Designing a minibinder for a TubC N-terminal docking domain-containing protein

The target, from an Actinomycetota bacterium: MKARDLVADLRRRGVELVPDGDRVIVDAPAGVIDERVRELLAENKPAIVKLLQWERRKRREADRMGLVIEWAKERGWIALHYPTTGEWHHVRASECLPWVVDAAKARARQQGRGRG

The starting binder: QSFEEIYSLILQPGAVYQLPNGLYLIKDDPEPDNPTEEERAEIRRKRRLVPVGEIDGRTVYRKSQ

Predicted complex (target, then binder):
């Protein structure tokens, strides 16, 4: 089983995974982390850490570039705005890294807030 | 090619994206978890991708039919 597939499956089940050096912090709903899942996490730990660190580097670089990520008008699409060039790009949410979808959700919540 | 720089940060490994010339690429990353050849074959089949050449050592595709 590939680390990418395991991480995707766990995320679908509501598990949060955060890299912490050579470790991974796991925050999961009750009952999701059973004996089999623990074995899989242990078997794949180095690959999972590497994948999560890679995702974090991508997010950090996008932030450094000032890339703006929001939901597009079309359902299931994300709009990317790069203010430096004025470029707009539209991509299917299903083709995006999970952190990108999370960023679009966070921006939608931020825009929906009135006074605190 | 500023859009490829942006896409390299945003898209999952194995994502299919279109170049300005209308041809397609399958996203590939040096590390980690690039698609296996079996997975690439599945992507080609499901997305109806036909190889038509190479750009910078990367296979480019058109859609079939």
């Amino acid at each position: 089983m590939k680390a990418r597939d395991l991480v995707a499956d766990l995320r679908r089940r509501g598990v949060e995974l955060v890299p912490d050096g050579d470790r991974v912090i796991v925050d999961a709903p009750a009952g999701v982390i059973d004996e089999r899942v623990r074995e899989l996490l242990a078997e794949n730990k180095p690959a999972i850490v590497k994948l999560l660190q890679w995702e974090r580097r991508k997010r950090r670089e996008a932030d450094r570039m000032g890339l703006v990520i929001e939901w597009a008008k079309e359902r299931g699409w994300i709009a990317l705005h790069y203010p430096t060039t004025g470029e707009w790009h539209h991509v299917r949410a299903s083709e995006c890294l999970p952190w990108v979808v999370d960023a679009a959700k966070a921006r939608a919540r931020q825009q929906g807030r009135g006074r605190g | 090619q500023s859009f490829e720089e942006i896409y390299s940060l945003i898209l999952q490994p194995g994502a299919v994206y279109q170049l300005p010339n209308g041809l397609y690429l399958i996203k590939d990353d040096p590390e980690p978890d690039n698609p296996t050849e079996e997975e690439r074959a599945e992507i080609r089949r499901k997305r109806r991708l036909v190889p038509v050449g190479e750009i910078d050592g990367r296979t480019v595709y058109r859609k079939s039919q």

All structures and outcomes here are computed predictions, plausible but unconfirmed by measurement.

What does Y7M do in the binder's first helix, where Y7 lies against the target's H89 and V91? It is predicted to be helpful and joins the running best. Methionine keeps both partners, while the binder's F3 now reaches H89 and its S2 reaches the target's Y82. A slimmer, flexible side chain may let the helix settle more comfortably.

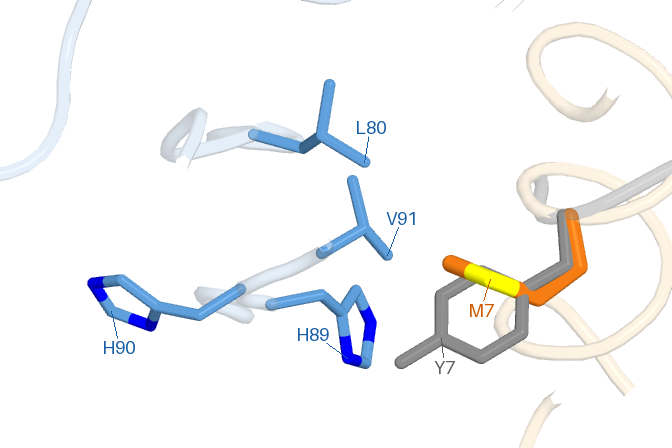
Y7M is shown near the target's L80, H89, H90 and V91, with the old side chain gray, the new one orange and target residues blue. The close-ups each come from a single predicted structure, whose polar contacts are dashed; the text follows the consensus of the predictions, so the two can differ.

In the same helix, F3 rests against the target's H89, so how does F3H fare? The mutant is less likely to bind, by the model, and F3 stays. Histidine adds a hydrogen bond to H89, but the binder's M7 loses H89 and V91. The polar bond probably does not repay the lost hydrophobic contact.

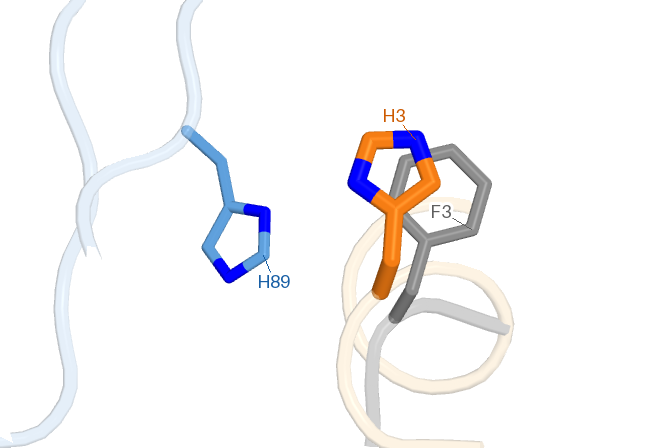
F3H is shown with the target's H89.

The binder's loop residue D29 forms a salt bridge with the target's K58. What follows from D29R? The prediction is harmful, so it is dropped. Arginine finds no steady partner, and the binder's nearby D33 and N34 lose hydrogen bonds to the target. Placing a positive charge beside a lysine likely replaces attraction with repulsion.

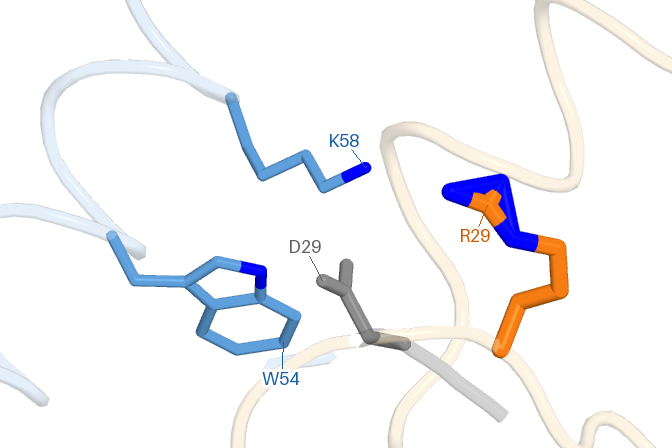
D29R is shown with the target's W54 and K58.

What about R47Y in the binder's second helix, where R47 makes a salt bridge with the target's E95? This is predicted to be harmless but no improvement, and the running best is unchanged. Tyrosine hydrogen-bonds to E95 and lies against it, which may roughly make up for the missing charge pair.

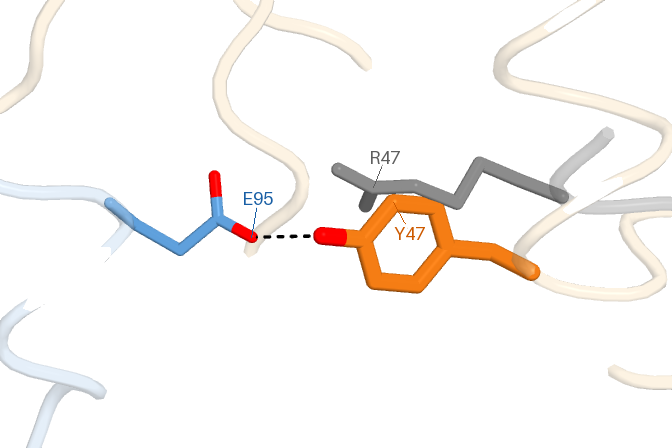
R47Y is shown with the target's E95.

How does the binder respond to P32Y, at a loop proline that touches the target's K50? By the model, it becomes more likely to bind, and Y32 is carried forward. The tyrosine spreads across the target's K50, L51 and W54. Its broad ring seems to cover this helical surface well enough to outweigh hydrogen bonds lost by the binder's D33 and N34.

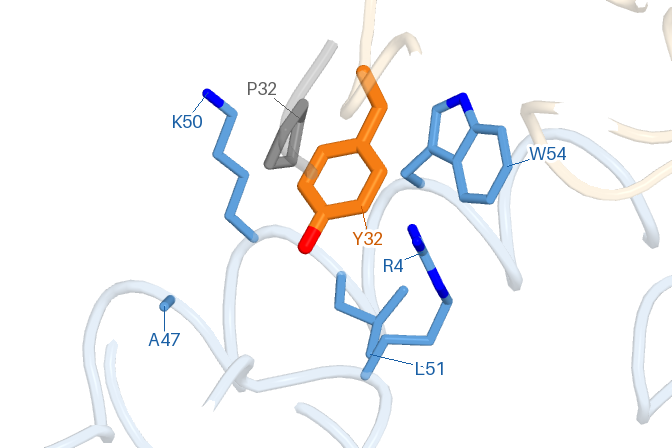
P32Y is shown with the target's R4, A47, K50, L51 and W54.

Just past the binder's first helix, L11 contacts the target's E95. What is the effect of L11I? It is predicted to be harmful and is not kept. Isoleucine touches E95 and also the target's V91, but the binder's I10 loses V91. Branching close to the backbone may suit this turn poorly and shift the neighboring residue.

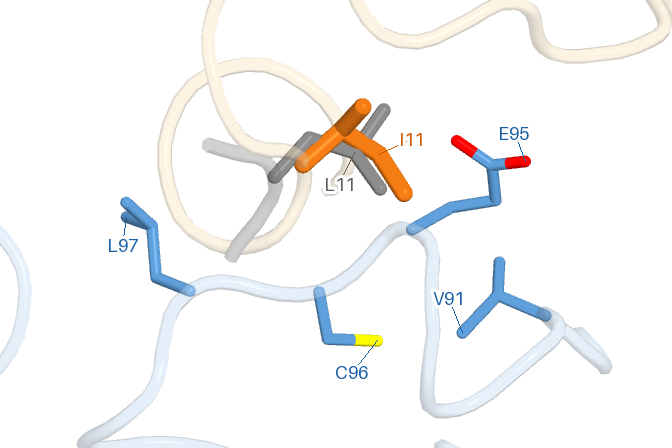
L11I is shown with the target's V91, E95, C96 and L97.

The binder's loop residue Q12 hydrogen-bonds to the backbone of the target's S94 and E95 and lies along E95, C96 and L97. What happens with Q12P? Binding becomes less likely in the model, so Q12 remains. Proline retains only the L97 contact. It has neither a backbone NH nor a polar side chain, which probably explains why the hydrogen bonds disappear.

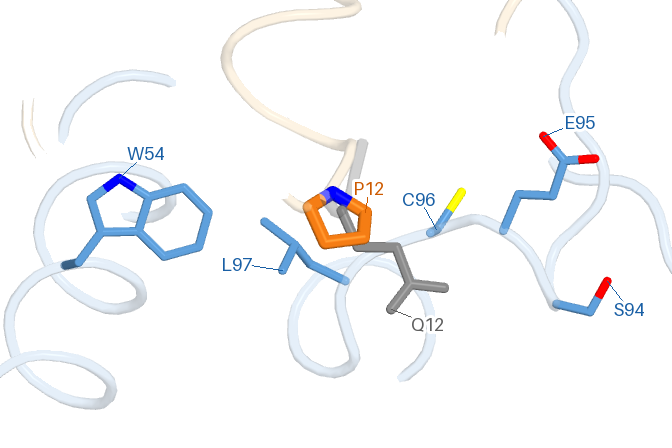
Q12P is shown with the target's W54, S94, E95, C96 and L97.

What comes of A15N in the binder's first strand, where alanine sits against the target's E95? The model finds it very harmful, and it is discarded. Asparagine hydrogen-bonds to the E95 backbone, but the binder's V16 loses its own backbone hydrogen bond to E95, and its Q12 no longer fits snugly there. The space may be too tight for a larger side chain.

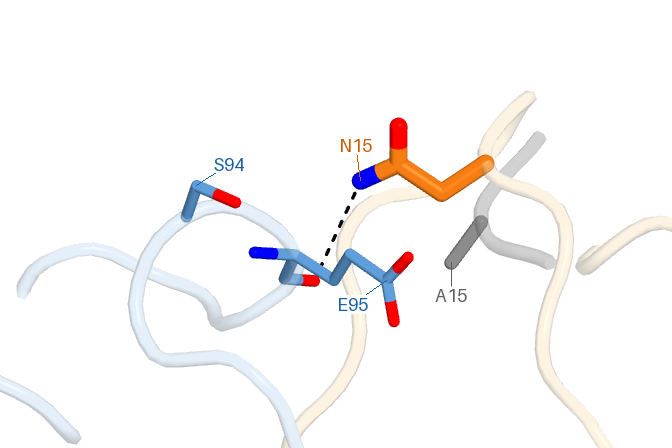
A15N is shown with the target's S94 and E95.

How does I10L+L11I turn out, given that the binder's I10 nestles among the target's L80, V91, W99 and V100 while L11 touches E95? The pair makes binding far less likely, by the model, and is rejected. L10 exchanges V91 for the target's L67, keeping its backbone hydrogen bond to L97, and I11 still meets E95. L11I alone cost less, which suggests that leucine at position 10 adds to the damage, perhaps through its different shape.

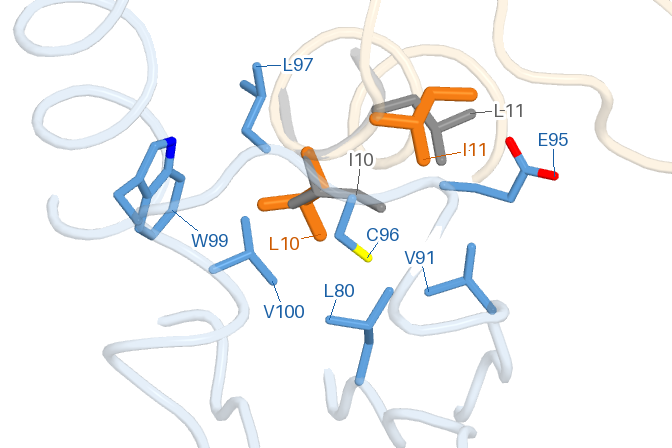
I10L+L11I is shown with the target's L80, V91, E95, C96, L97, W99 and V100.

With the binder's F3 against the target's H89 and I10 in that same hydrophobic pocket, what does F3Y+I10M bring? Together they are predicted to be harmful, and neither is kept. Y3 still touches H89, while M10 reaches the target's I69 and gives up V91. Methionine may fit the pocket less well, but this trial cannot assign the loss to either mutation.

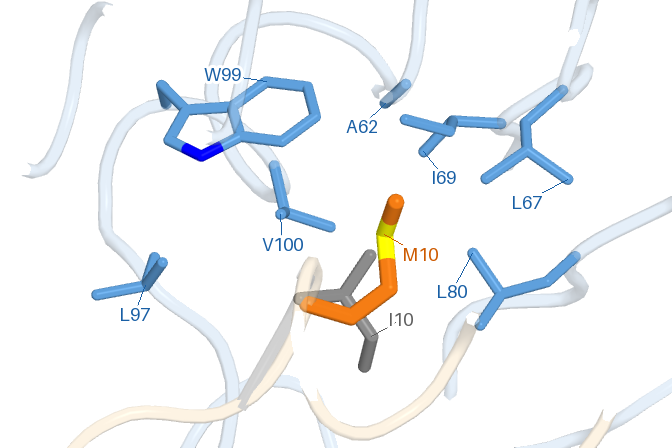
I10M is shown with the target's A62, L67, I69, L80, L97, W99 and V100.

The binder's R47 still pairs with the target's E95, so what does R47Y do now that Y32 is present? This time the mutation is predicted to be harmful, and arginine stays. Tyrosine again hydrogen-bonds to E95 but no longer lies against it. A hydrogen bond alone may be too little to replace the salt bridge, though the contacts do not show why the background matters.

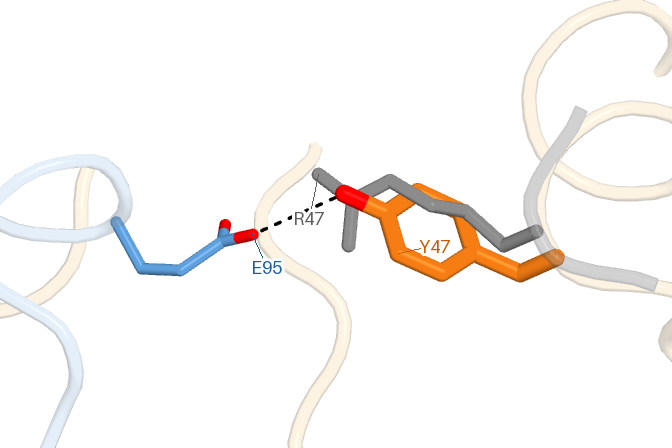
R47Y is shown beside the target's E95.

What results from A15L+D33E, where the binder's A15 touches the target's E95 and its loop residue D33 forms a salt bridge with the target's R4? This design is much less likely to bind, by the model, and is set aside. E33 only grazes R4. L15 touches E95, but the binder's V16 and Q12 lose the same contacts as with A15N. That resemblance points to crowding at position 15, although the two mutations are not separated here.

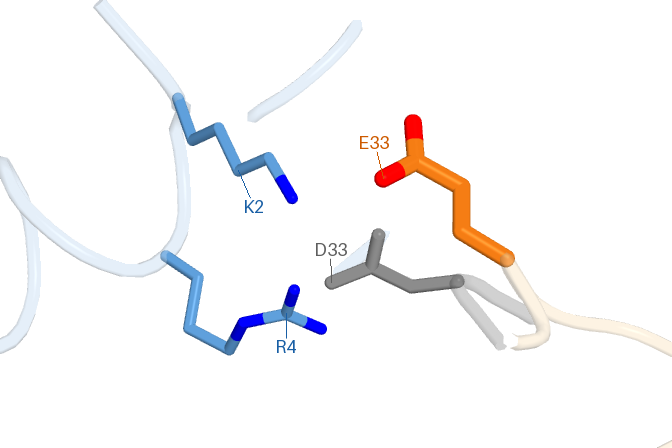
D33E is shown with the target's K2 and R4.

Near the start of the binder's first helix, S2 touches the target's Y82 and hydrogen-bonds to its E87. How does S2T compare? It is harmless in the prediction, with no gain, so serine is retained. Threonine keeps Y82 and loses the E87 bond, suggesting that this bond contributes little.

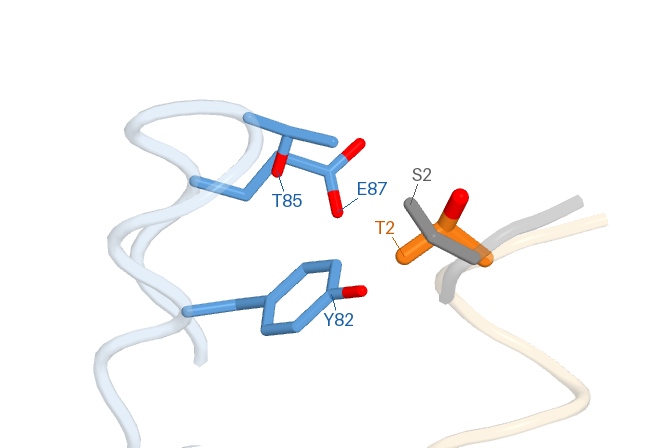
S2T is shown with the target's Y82, T85 and E87.

The binder's Q12 lies along the target's S94 to L97 stretch, and its D33 pairs with the target's R4. What does Q12K+D33E do? The combination is predicted to be helpful, and both mutations enter the running best. K12 preserves the hydrogen bonds to the S94 and E95 backbone and brings a positive charge near the acidic E95. E33 forms a salt bridge with the target's K2 instead of R4. The binder's Y32 gains a backbone hydrogen bond to the target's K50, while D29 loses its bonds to W54 and K58. Either mutation, or both, could account for the gain.

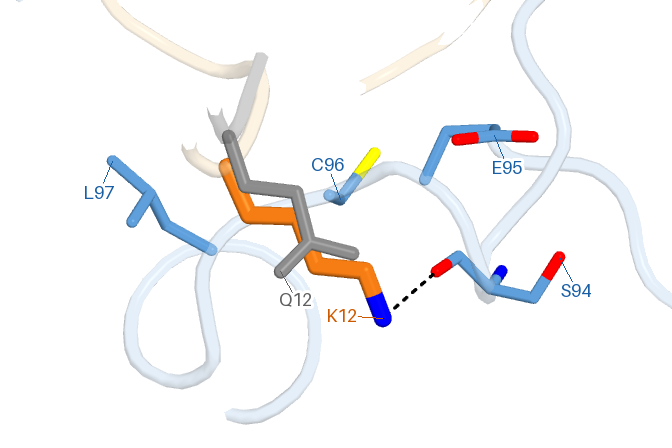
Q12K is shown with the target's S94, E95, C96 and L97.

What happens with Y32R, where the binder's tyrosine covers the target's K50, L51 and W54 and has a backbone hydrogen bond to K50? The model calls it harmful, so Y32 stays. Arginine keeps L51 and W54 but loses K50, and the binder's E33 loses its salt bridge. A positive side chain probably suits the surroundings of the target's K50 and R4 less well than a neutral ring.

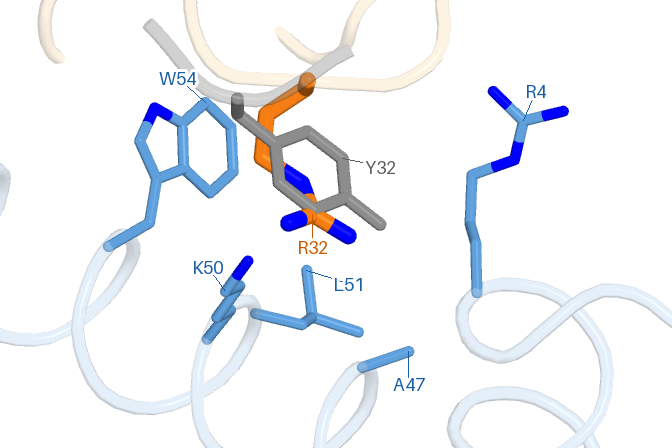
Y32R is shown with the target's R4, A47, K50, L51 and W54.

In the running best, L11 rests on the target's V91 and E95. What is the result of L11V? Binding is far less likely, by the model, and leucine is kept. Valine makes only faint contact, and the binder's I10 again loses V91. Valine branches near the backbone like isoleucine but is shorter, so it likely combines an awkward shape with too little reach.

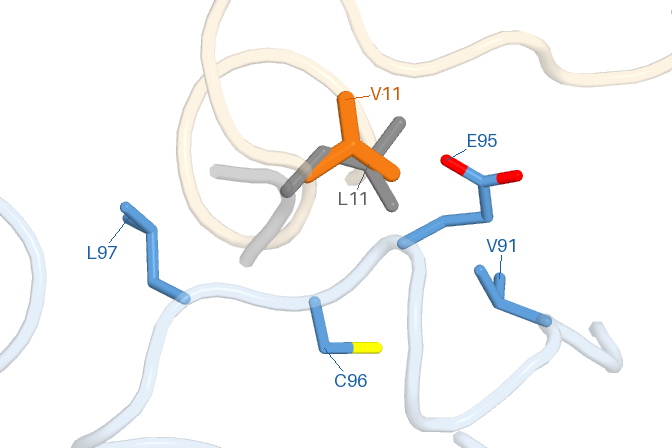
L11V is shown with the target's V91, E95, C96 and L97.

The binder's loop residue E31 only brushes the target's K50, W54, R57 and K58, so what does E31I change? It is predicted to be harmful and is not adopted. Isoleucine settles against W54, but the binder's Y32 loses K50 and its P13 loses the target's R4. Glutamate may help through longer-range attraction to this positively charged helix.

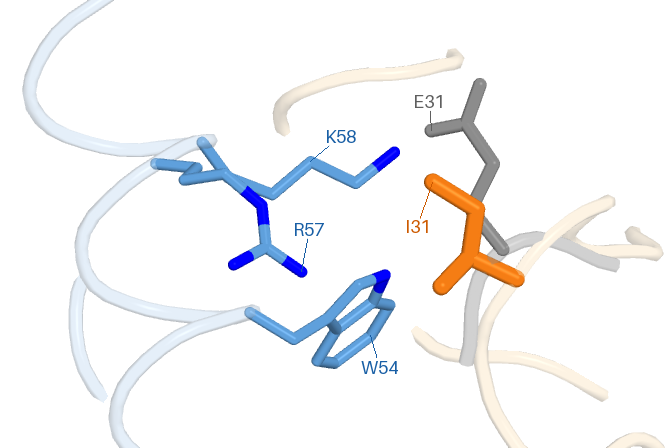
E31I is shown with the target's W54, R57 and K58.

And how does E31F fare, replacing the same loosely placed glutamate? The predicted effect is strongly harmful, and E31 remains. Phenylalanine hardly reaches the target's W54, the binder's Y32 loses its hydrogen bond to K50, and P13 again loses R4. The binder's D29 regains its bonds to W54 and K58, as with E31I, without rescuing the design. The ring appears to give up the charge without even the contact that isoleucine offered.

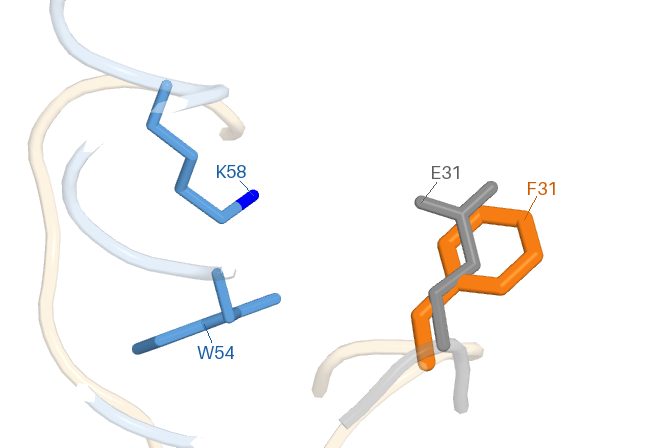
E31F is shown with the target's W54 and K58.

The best design overall carries Y7M+Q12K+P32Y+D33E. By the model, it is far more likely to bind than the starting binder, and its interface is predicted with confidence.

The final binder: QSFEEIMSLILKPGAVYQLPNGLYLIKDDPEYENPTEEERAEIRRKRRLVPVGEIDGRTVYRKSQ

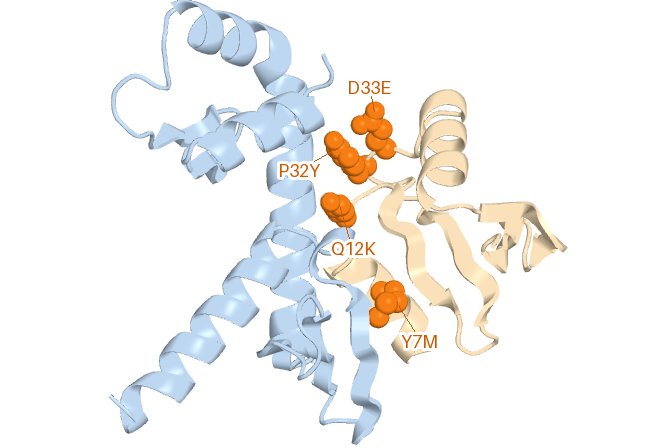
The whole final complex is shown with the target pale blue, the binder pale orange and the side chains that differ from the start as orange spheres.

What, then, does this target want from a binder? The predictions favor a first helix with hydrophobic side chains facing the target: F3 on the target's H89, methionine at 7 on V91, and isoleucine at 10 among L80, V91, W99 and V100. The binder's I6 and L9 also line the interface, though neither was varied. Around the target's E95, the predictions favor leucine at binder position 11, a long hydrogen-bonding side chain such as lysine at 12, a small alanine at 15 and arginine at 47. Toward the target's basic residues and W54, they favor a loop with tyrosine at 32 among acidic residues at 29, 31 and 33.

The predictions argue against histidine at binder position 3, isoleucine or valine at 11, proline at 12, larger side chains at 15, arginine at 29 or 32, and hydrophobic replacements for E31. They also show that a new contact is not enough, since several mutations gain one while neighboring residues lose theirs.